# Fitting a nanobody to a plant glutaredoxin

A surface that mixes exposed nonpolar side chains with charges and free backbone groups is awkward to bind. A partner must cover the greasy patches while replacing the hydrogen bonds that polar groups give up with water. That was the problem posed by this largely helical site on a glutaredoxin domain-containing protein from Pentapetalae.

Target sequence: MQVVKESSSMRMVGESRMESIYERVRLLVSGNAVVVFTMSGCCMCHVVKQLLFGLGVGPTIVELDRDVAGKEIHALLFQLAGDGQQQPVPAVFVGGKFLGGIETVMACHINGTLVPLLKQAGALWL

Starting nanobody (VHH): DVQLVESGGGLVQPGGSLRLSCAASESIFSIGADAWYRQGPGEQRELVAVIFRNGGTEYADSVKGRFTISRDNAKNMVYLLMSNLRPEDTAVYYCNRGLISPWGQGTQVTVSS

Nothing was measured at the bench: all structures and effects on binding came from a structure prediction model. Numbering runs sequentially along each chain and follows no antibody scheme.

In the starting model, the binder's Ala33, Leu47, Val50 and Leu99 surrounded the target's Tyr22. Binder Phe52 lay against target Leu76, Gln79 and Leu80, and binder Tyr37 hydrogen-bonded to target Glu23 and Arg26. Each round made substitutions in the best design so far and was compared with it.

## The edges of the site

Round 1 tested Tyr59→Lys in CDR2, which was predicted to be tolerated, without a gain. Both side chains only grazed the target's Glu19, so the new positive charge apparently found no useful partner. The starting design stayed.

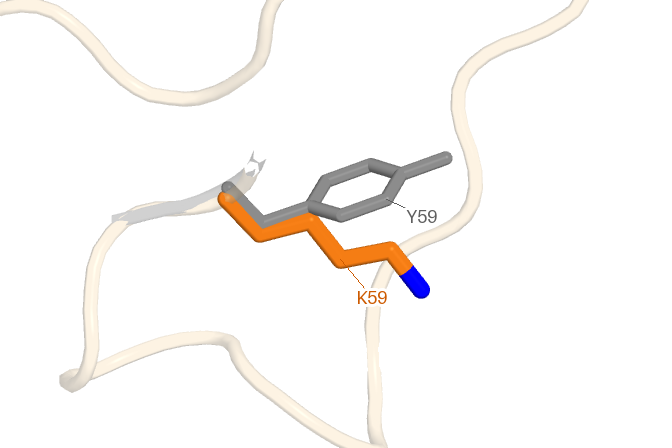
Tyr59→Lys, with no target residue near enough to draw; close-ups show old side chains in gray, new ones in orange and target residues in blue. In every panel, a dashed line is a polar contact in that particular model; the text follows the consensus of the predictions, so the two can differ.

In round 2, Ile100→Ser in CDR3 left computed binding about level and was not kept. Isoleucine had rested on the target's Ser30, Gly96 and Lys97, whereas serine reached only Gly96. Nonpolar bulk seemed dispensable here.

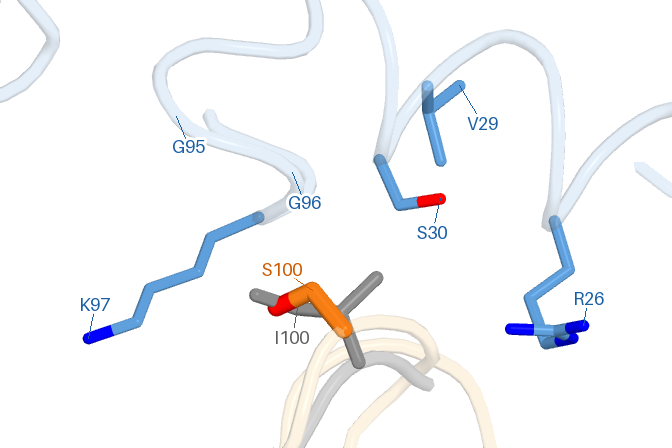
Ile100→Ser with target Arg26, Ser30 and Gly95 to Lys97.

Round 3 combined Ile31→Val/Ala33→Val/Ile100→Ser, and predicted affinity decreased. Val31 lost contact with the target's Phe98, Ser100 touched target Lys97, and Val33 spread from target Tyr22 onto Leu76, Gln79 and Leu80. The binder shifted, and its Phe52 left both leucines. Since serine alone had been tolerated, the valines were the likelier cause, with Val33 perhaps crowding Phe52. The set was dropped.

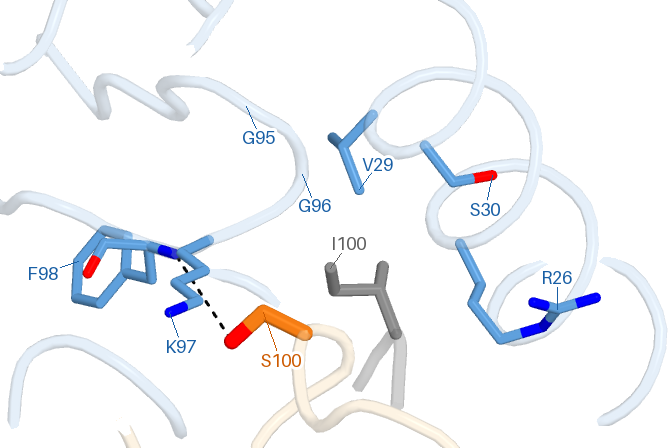
Ile100→Ser with target Arg26, Val29, Ser30 and Gly95 to Phe98.

## The helix around target Tyr22 and its neighbours

With Glu58→Leu in round 4, the modelled interface improved. The CDR2 glutamate had lain against the target's Met18, near acidic Glu19. Leucine packed on both, and binder Phe52 gained contact with target Tyr22. An uncharged, greasy side chain probably suited the methionine and avoided repulsion from the acid. This became the best design so far.

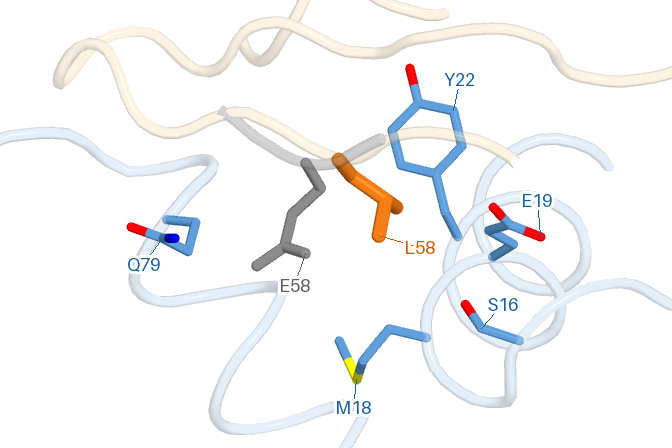
Glu58→Leu with target Ser16, Met18, Glu19 and Tyr22.

Round 5 introduced Gly32→Glu/Phe52→Gln/Arg53→Tyr, a set predicted to be severely damaging. Previously, Gly32 had skimmed the target's Leu80, Arg53 had touched target Gly82, and Phe52 had bridged target Tyr22 and the Leu76–Leu80 patch. The variant had no reliable placement and was discarded. Losing the phenyl ring was a plausible cause, though it was not isolated.

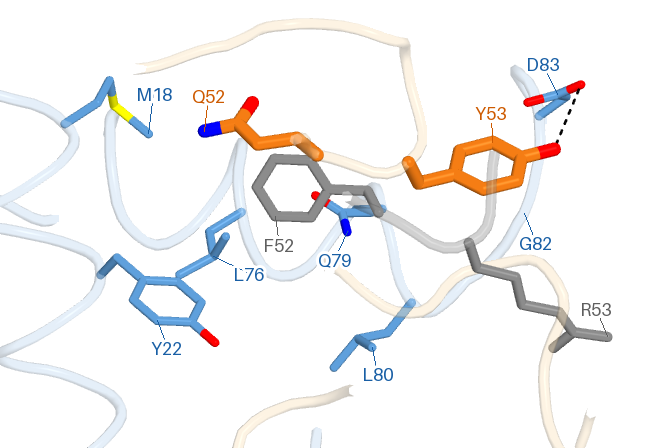
Phe52→Gln/Arg53→Tyr with target Tyr22, Leu76, Gln79, Leu80 and Gly82.

Ile100→Ser returned in round 6, now alongside Leu58, and predicted affinity hardly moved. Serine gave up the target's Lys97 but hydrogen-bonded to the backbone of Gly96, apparently an even trade. Isoleucine remained.

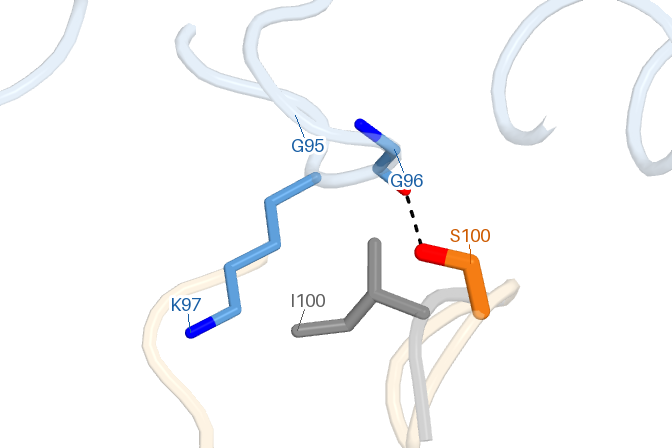
Ile100→Ser with target Gly95, Gly96 and Lys97.

Ala35→Asn, in round 7, was expected to reduce affinity and was set aside. The CDR1 alanine had packed against the target's Tyr22. Asparagine added a hydrogen bond to it, but the backbone bond from binder Ala60 to target Glu19 disappeared. A larger polar group may have fitted this snug spot poorly, costing more than its new bond repaid.

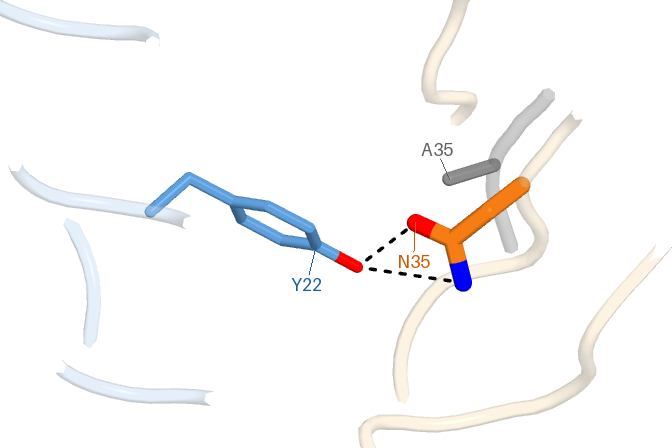
Ala35→Asn with target Tyr22.

## CDR2, from target Met18 to Leu80

Round 8 brought together Arg53→Ile/Gly56→Asn/Ile100→Ser, and computed binding went up. Gly56 had made no lasting contact, whereas Asn56 packed on the target's Gln79 and hydrogen-bonded to it, as amides readily do with each other. Ile53 exchanged arginine's contact with target Gly82 for a light brush along Gln79 to Gly82, and Ser100 again bonded to the target's Gly96 backbone. Serine alone had been neutral, which pointed toward the CDR2 pair without separating its members. All three were carried forward.

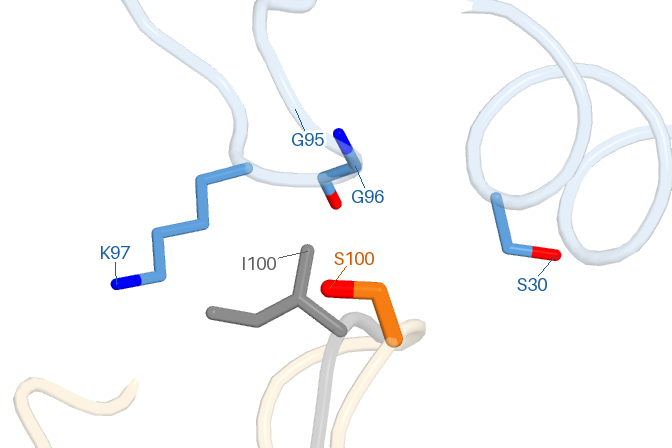
Ile100→Ser with target Ser30 and Gly95 to Lys97.

Under Ala33→Val/Phe52→Pro/Leu58→Thr in round 9, the modelled interface deteriorated sharply. The original residues had covered the target's Tyr22, Leu76–Leu80 patch and Met18, and the variant could not be placed with confidence. Proline removed an aromatic ring and constrained the backbone, while threonine offered less nonpolar surface. Any of the three could have contributed, and none was kept.

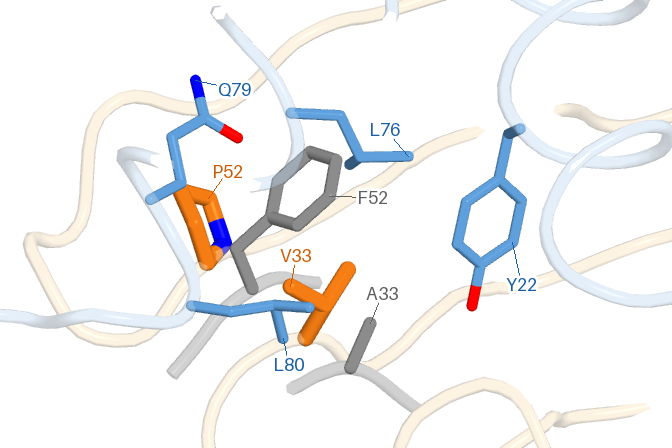
Phe52→Pro/Ala33→Val with target Tyr22, Leu76, Gln79 and Leu80.

Round 10 tried Phe52→Trp/Ile53→Arg/Tyr59→Phe, and predicted affinity decreased steeply. Tryptophan held the target's Gln79 and Leu80 but lost Tyr22 and Leu76. Arg53 returned to target Gly82, and Phe59 stayed peripheral. Binder Asn54 also lost a hydrogen bond to target Gln79. The larger ring may not have fitted where phenylalanine had, although it was not tested alone. The round 8 design stood.

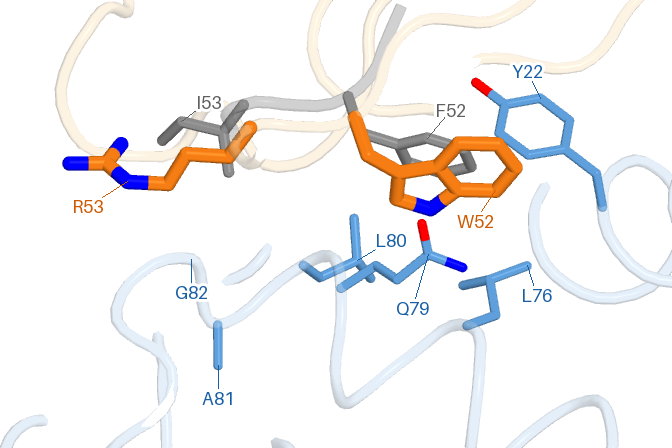
Phe52→Trp/Ile53→Arg with target Tyr22, Leu76 and Gln79 to Gly82.

Leu58→Met was predicted to be tolerated in round 11. Methionine kept the contact with the target's Met18 and also reached Tyr22, suggesting that either aliphatic side chain could serve. With no clear gain, leucine stayed.

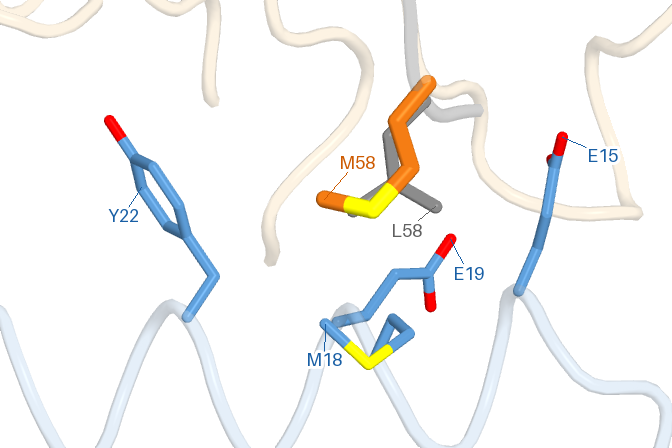
Leu58→Met with target Glu15, Met18, Glu19 and Tyr22.

Round 12 paired Ile53→Thr/Asn96→Tyr, and computed binding held steady. Thr53 lost isoleucine's faint contacts. In CDR3, Tyr96 packed on and hydrogen-bonded to the target's Arg26, which asparagine had scarcely reached, but binder Ser100 lost its bond to target Gly96. Gains and losses may have cancelled, and the pair was not adopted.

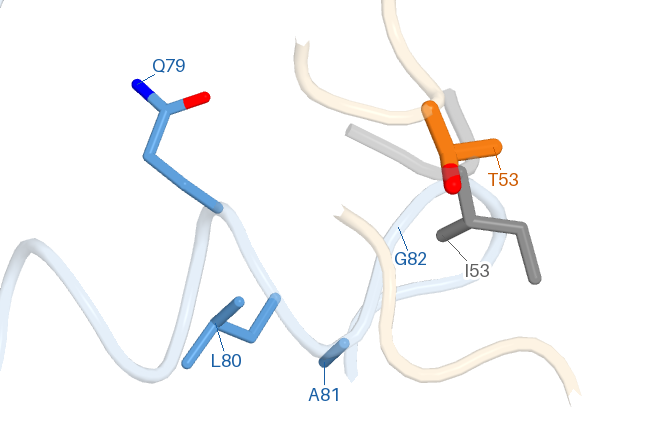
Ile53→Thr with target Gln79 to Gly82.

For Ala33→Lys/Asn54→Arg/Asn96→Ser in round 13, computed binding went far down. No dependable complex emerged, so only the old contacts offered clues. Ala33 had sat on the target's Tyr22, Asn54 had bonded to target Gln79, and Asn96 had been marginal. A long, charged lysine beside the tyrosine was one reasonable suspect. The variant was rejected.

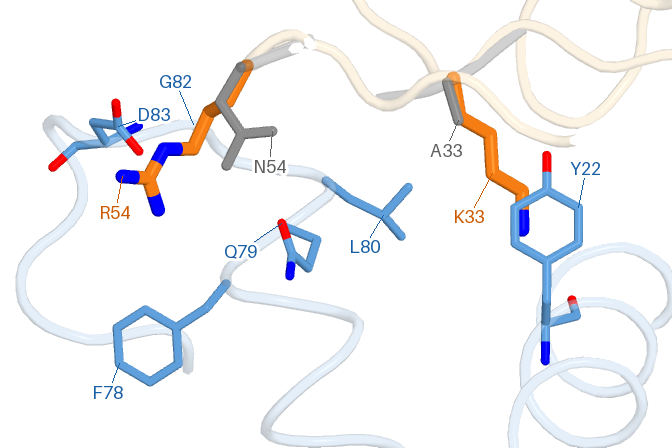
Asn54→Arg/Ala33→Lys, overlaid on the earlier design's pose, with target Tyr22, Gln79 and Leu80.

Round 14 made Phe52→Tyr/Leu58→Tyr/Ser100→Ile, which was expected to reduce affinity. Tyr52 kept the target's Leu76–Leu80 patch but lost Tyr22, and Ile100 traded its bond to target Gly96 for packing there and on Ser30. Tyr58 stayed on target Met18 and hydrogen-bonded to Glu19 and the Glu15 backbone, yet binder Ala60 and Asp61 lost their backbone bonds to target Glu19. The new polar contacts may merely have displaced existing ones. Nothing was carried forward.

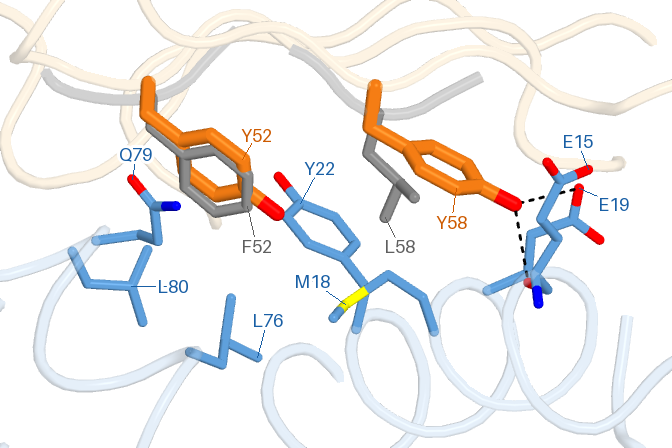
Phe52→Tyr/Leu58→Tyr with target Glu15, Met18, Glu19, Tyr22 and the Leu76–Leu80 patch.

## CDR1 and CDR3, around target Leu80 and Phe98

In round 15, Gly32→Asn/Phe52→Leu/Leu99→Phe was predicted to be damaging. Asn32 packed on the target's Leu80 and bonded to its backbone. Phe99 extended leucine's contacts with target Tyr22, Leu80 and Phe93 to Val25, Arg26 and Val29. Leu52, however, lost target Tyr22 and Leu80, and that thinner coverage may have outweighed the additions. The round 8 design again remained.

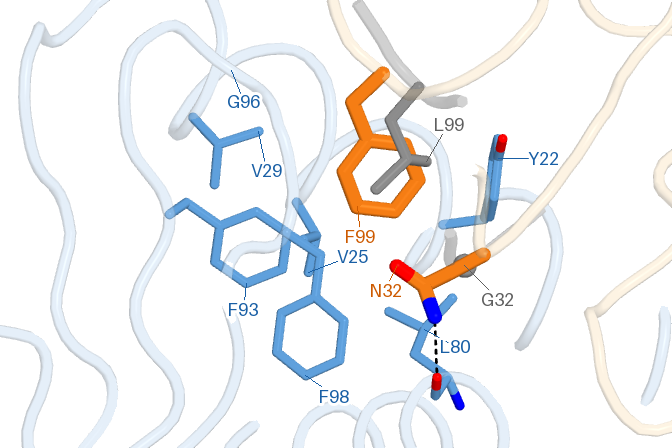
Leu99→Phe/Gly32→Asn with target Tyr22, Val25, Val29, Leu80, Phe93 and Phe98.

Round 16 tested Phe29→Ala/Gly32→Asn in CDR1, and predicted affinity increased. Position 29 had no steady target contact before or after. Where glycine had offered almost nothing, Asn32 bonded to the target's Leu80 backbone and packed on Leu80 and Phe98. This made asparagine the likelier contributor, though Ala29 could have acted through loop shape. The pair entered the best design so far.

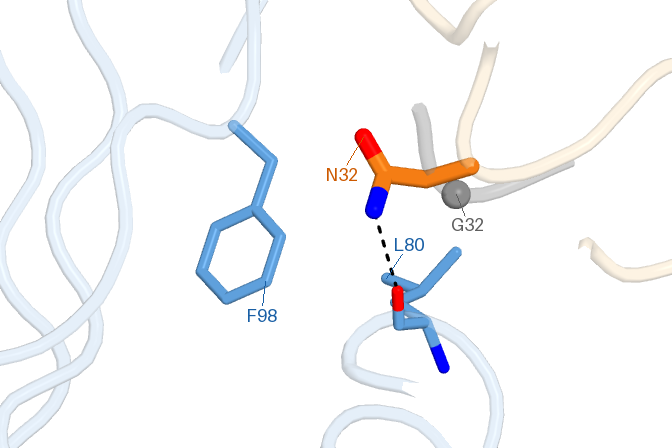
Gly32→Asn with target Leu80 and Phe98.

After Asn32→Tyr in round 17, the modelled interface deteriorated. Tyrosine packed on the target's Leu80, Lys97 and Phe98 and bonded to the backbone of Gly96 and Phe98, but gave up the Leu80 backbone bond. The short amide was apparently better matched to this spot, despite touching less of it. Asparagine was retained.

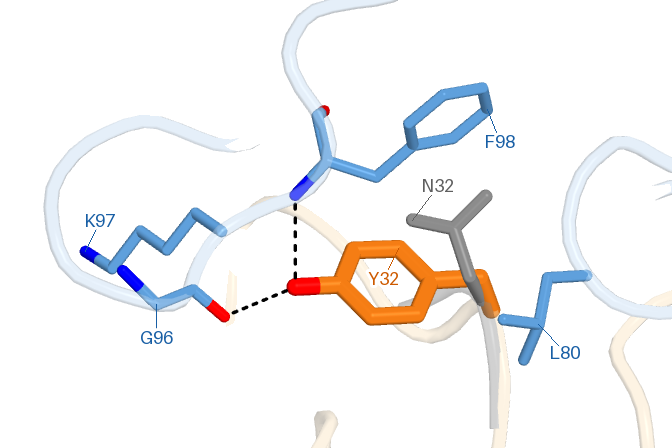
Asn32→Tyr with target Leu80 and Gly96 to Phe98.

Round 18 substituted Ser100→Pro, and computed binding went down. Serine had touched the target's Ser30 and bonded to the backbone of Gly95 and Gly96, whereas proline only packed on Gly96 and Lys97. Binder Leu99 also lost target Tyr22 and Val29, and binder Asn32 lost its bond to target Leu80. Isoleucine had earlier matched serine without such bonds, so proline's rigidity probably did the harm by disturbing neighbouring contacts. Serine stayed.

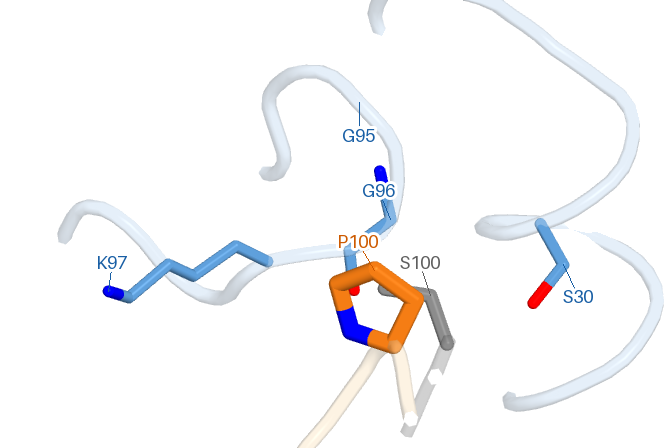
Ser100→Pro with target Ser30 and Gly95 to Lys97.

## The assembled interface

The best design overall came from round 16 and carried Phe29→Ala/Gly32→Asn/Arg53→Ile/Gly56→Asn/Glu58→Leu/Ile100→Ser. Its interface was modelled with confidence, and its predicted binding was far better than that of the starting nanobody.

Final sequence: DVQLVESGGGLVQPGGSLRLSCAASESIASINADAWYRQGPGEQRELVAVIFINGNTLYADSVKGRFTISRDNAKNMVYLLMSNLRPEDTAVYYCNRGLSSPWGQGTQVTVSS

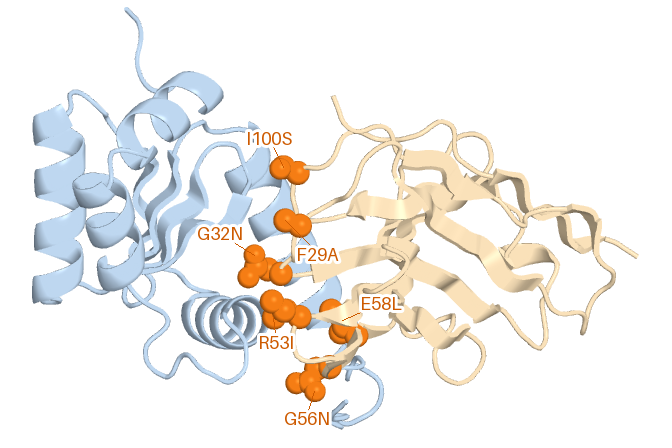
The whole final complex, with the target in pale blue, the binder in pale orange and side chains differing from the start as orange spheres.

## What this target wants from a binder

The predictions favored a close-fitting nonpolar collar around the target's Tyr22, supplied by binder Ala33, Leu47, Val50, Phe52 and Leu99, with alanine kept at nearby position 35. Phe52 linked that collar to the target's Leu76–Leu80 patch. Every variant replacing it or enlarging Ala33 fared worse, although always alongside other substitutions. Against the target's Met18, binder position 58 was best served by leucine or methionine.

Around this core, the favored designs used short polar side chains: Asn32 at the target's Leu80 backbone, Asn56 at target Gln79, and Ser100 at the target's Gly95–Gly96 loop, where isoleucine had also served. They preserved the framework contacts as well, from binder Tyr37 to target Glu23 and Arg26, Ala60 and Asp61 to target Glu19, Lys64 to target Glu15, and Trp103 to target Arg26.

The predictions argued against glutamate at binder position 58, asparagine at 35, tyrosine at 32 and proline at 100. More broadly, they gave little reward for extra bulk or new hydrogen bonds that came at the expense of contacts already in place.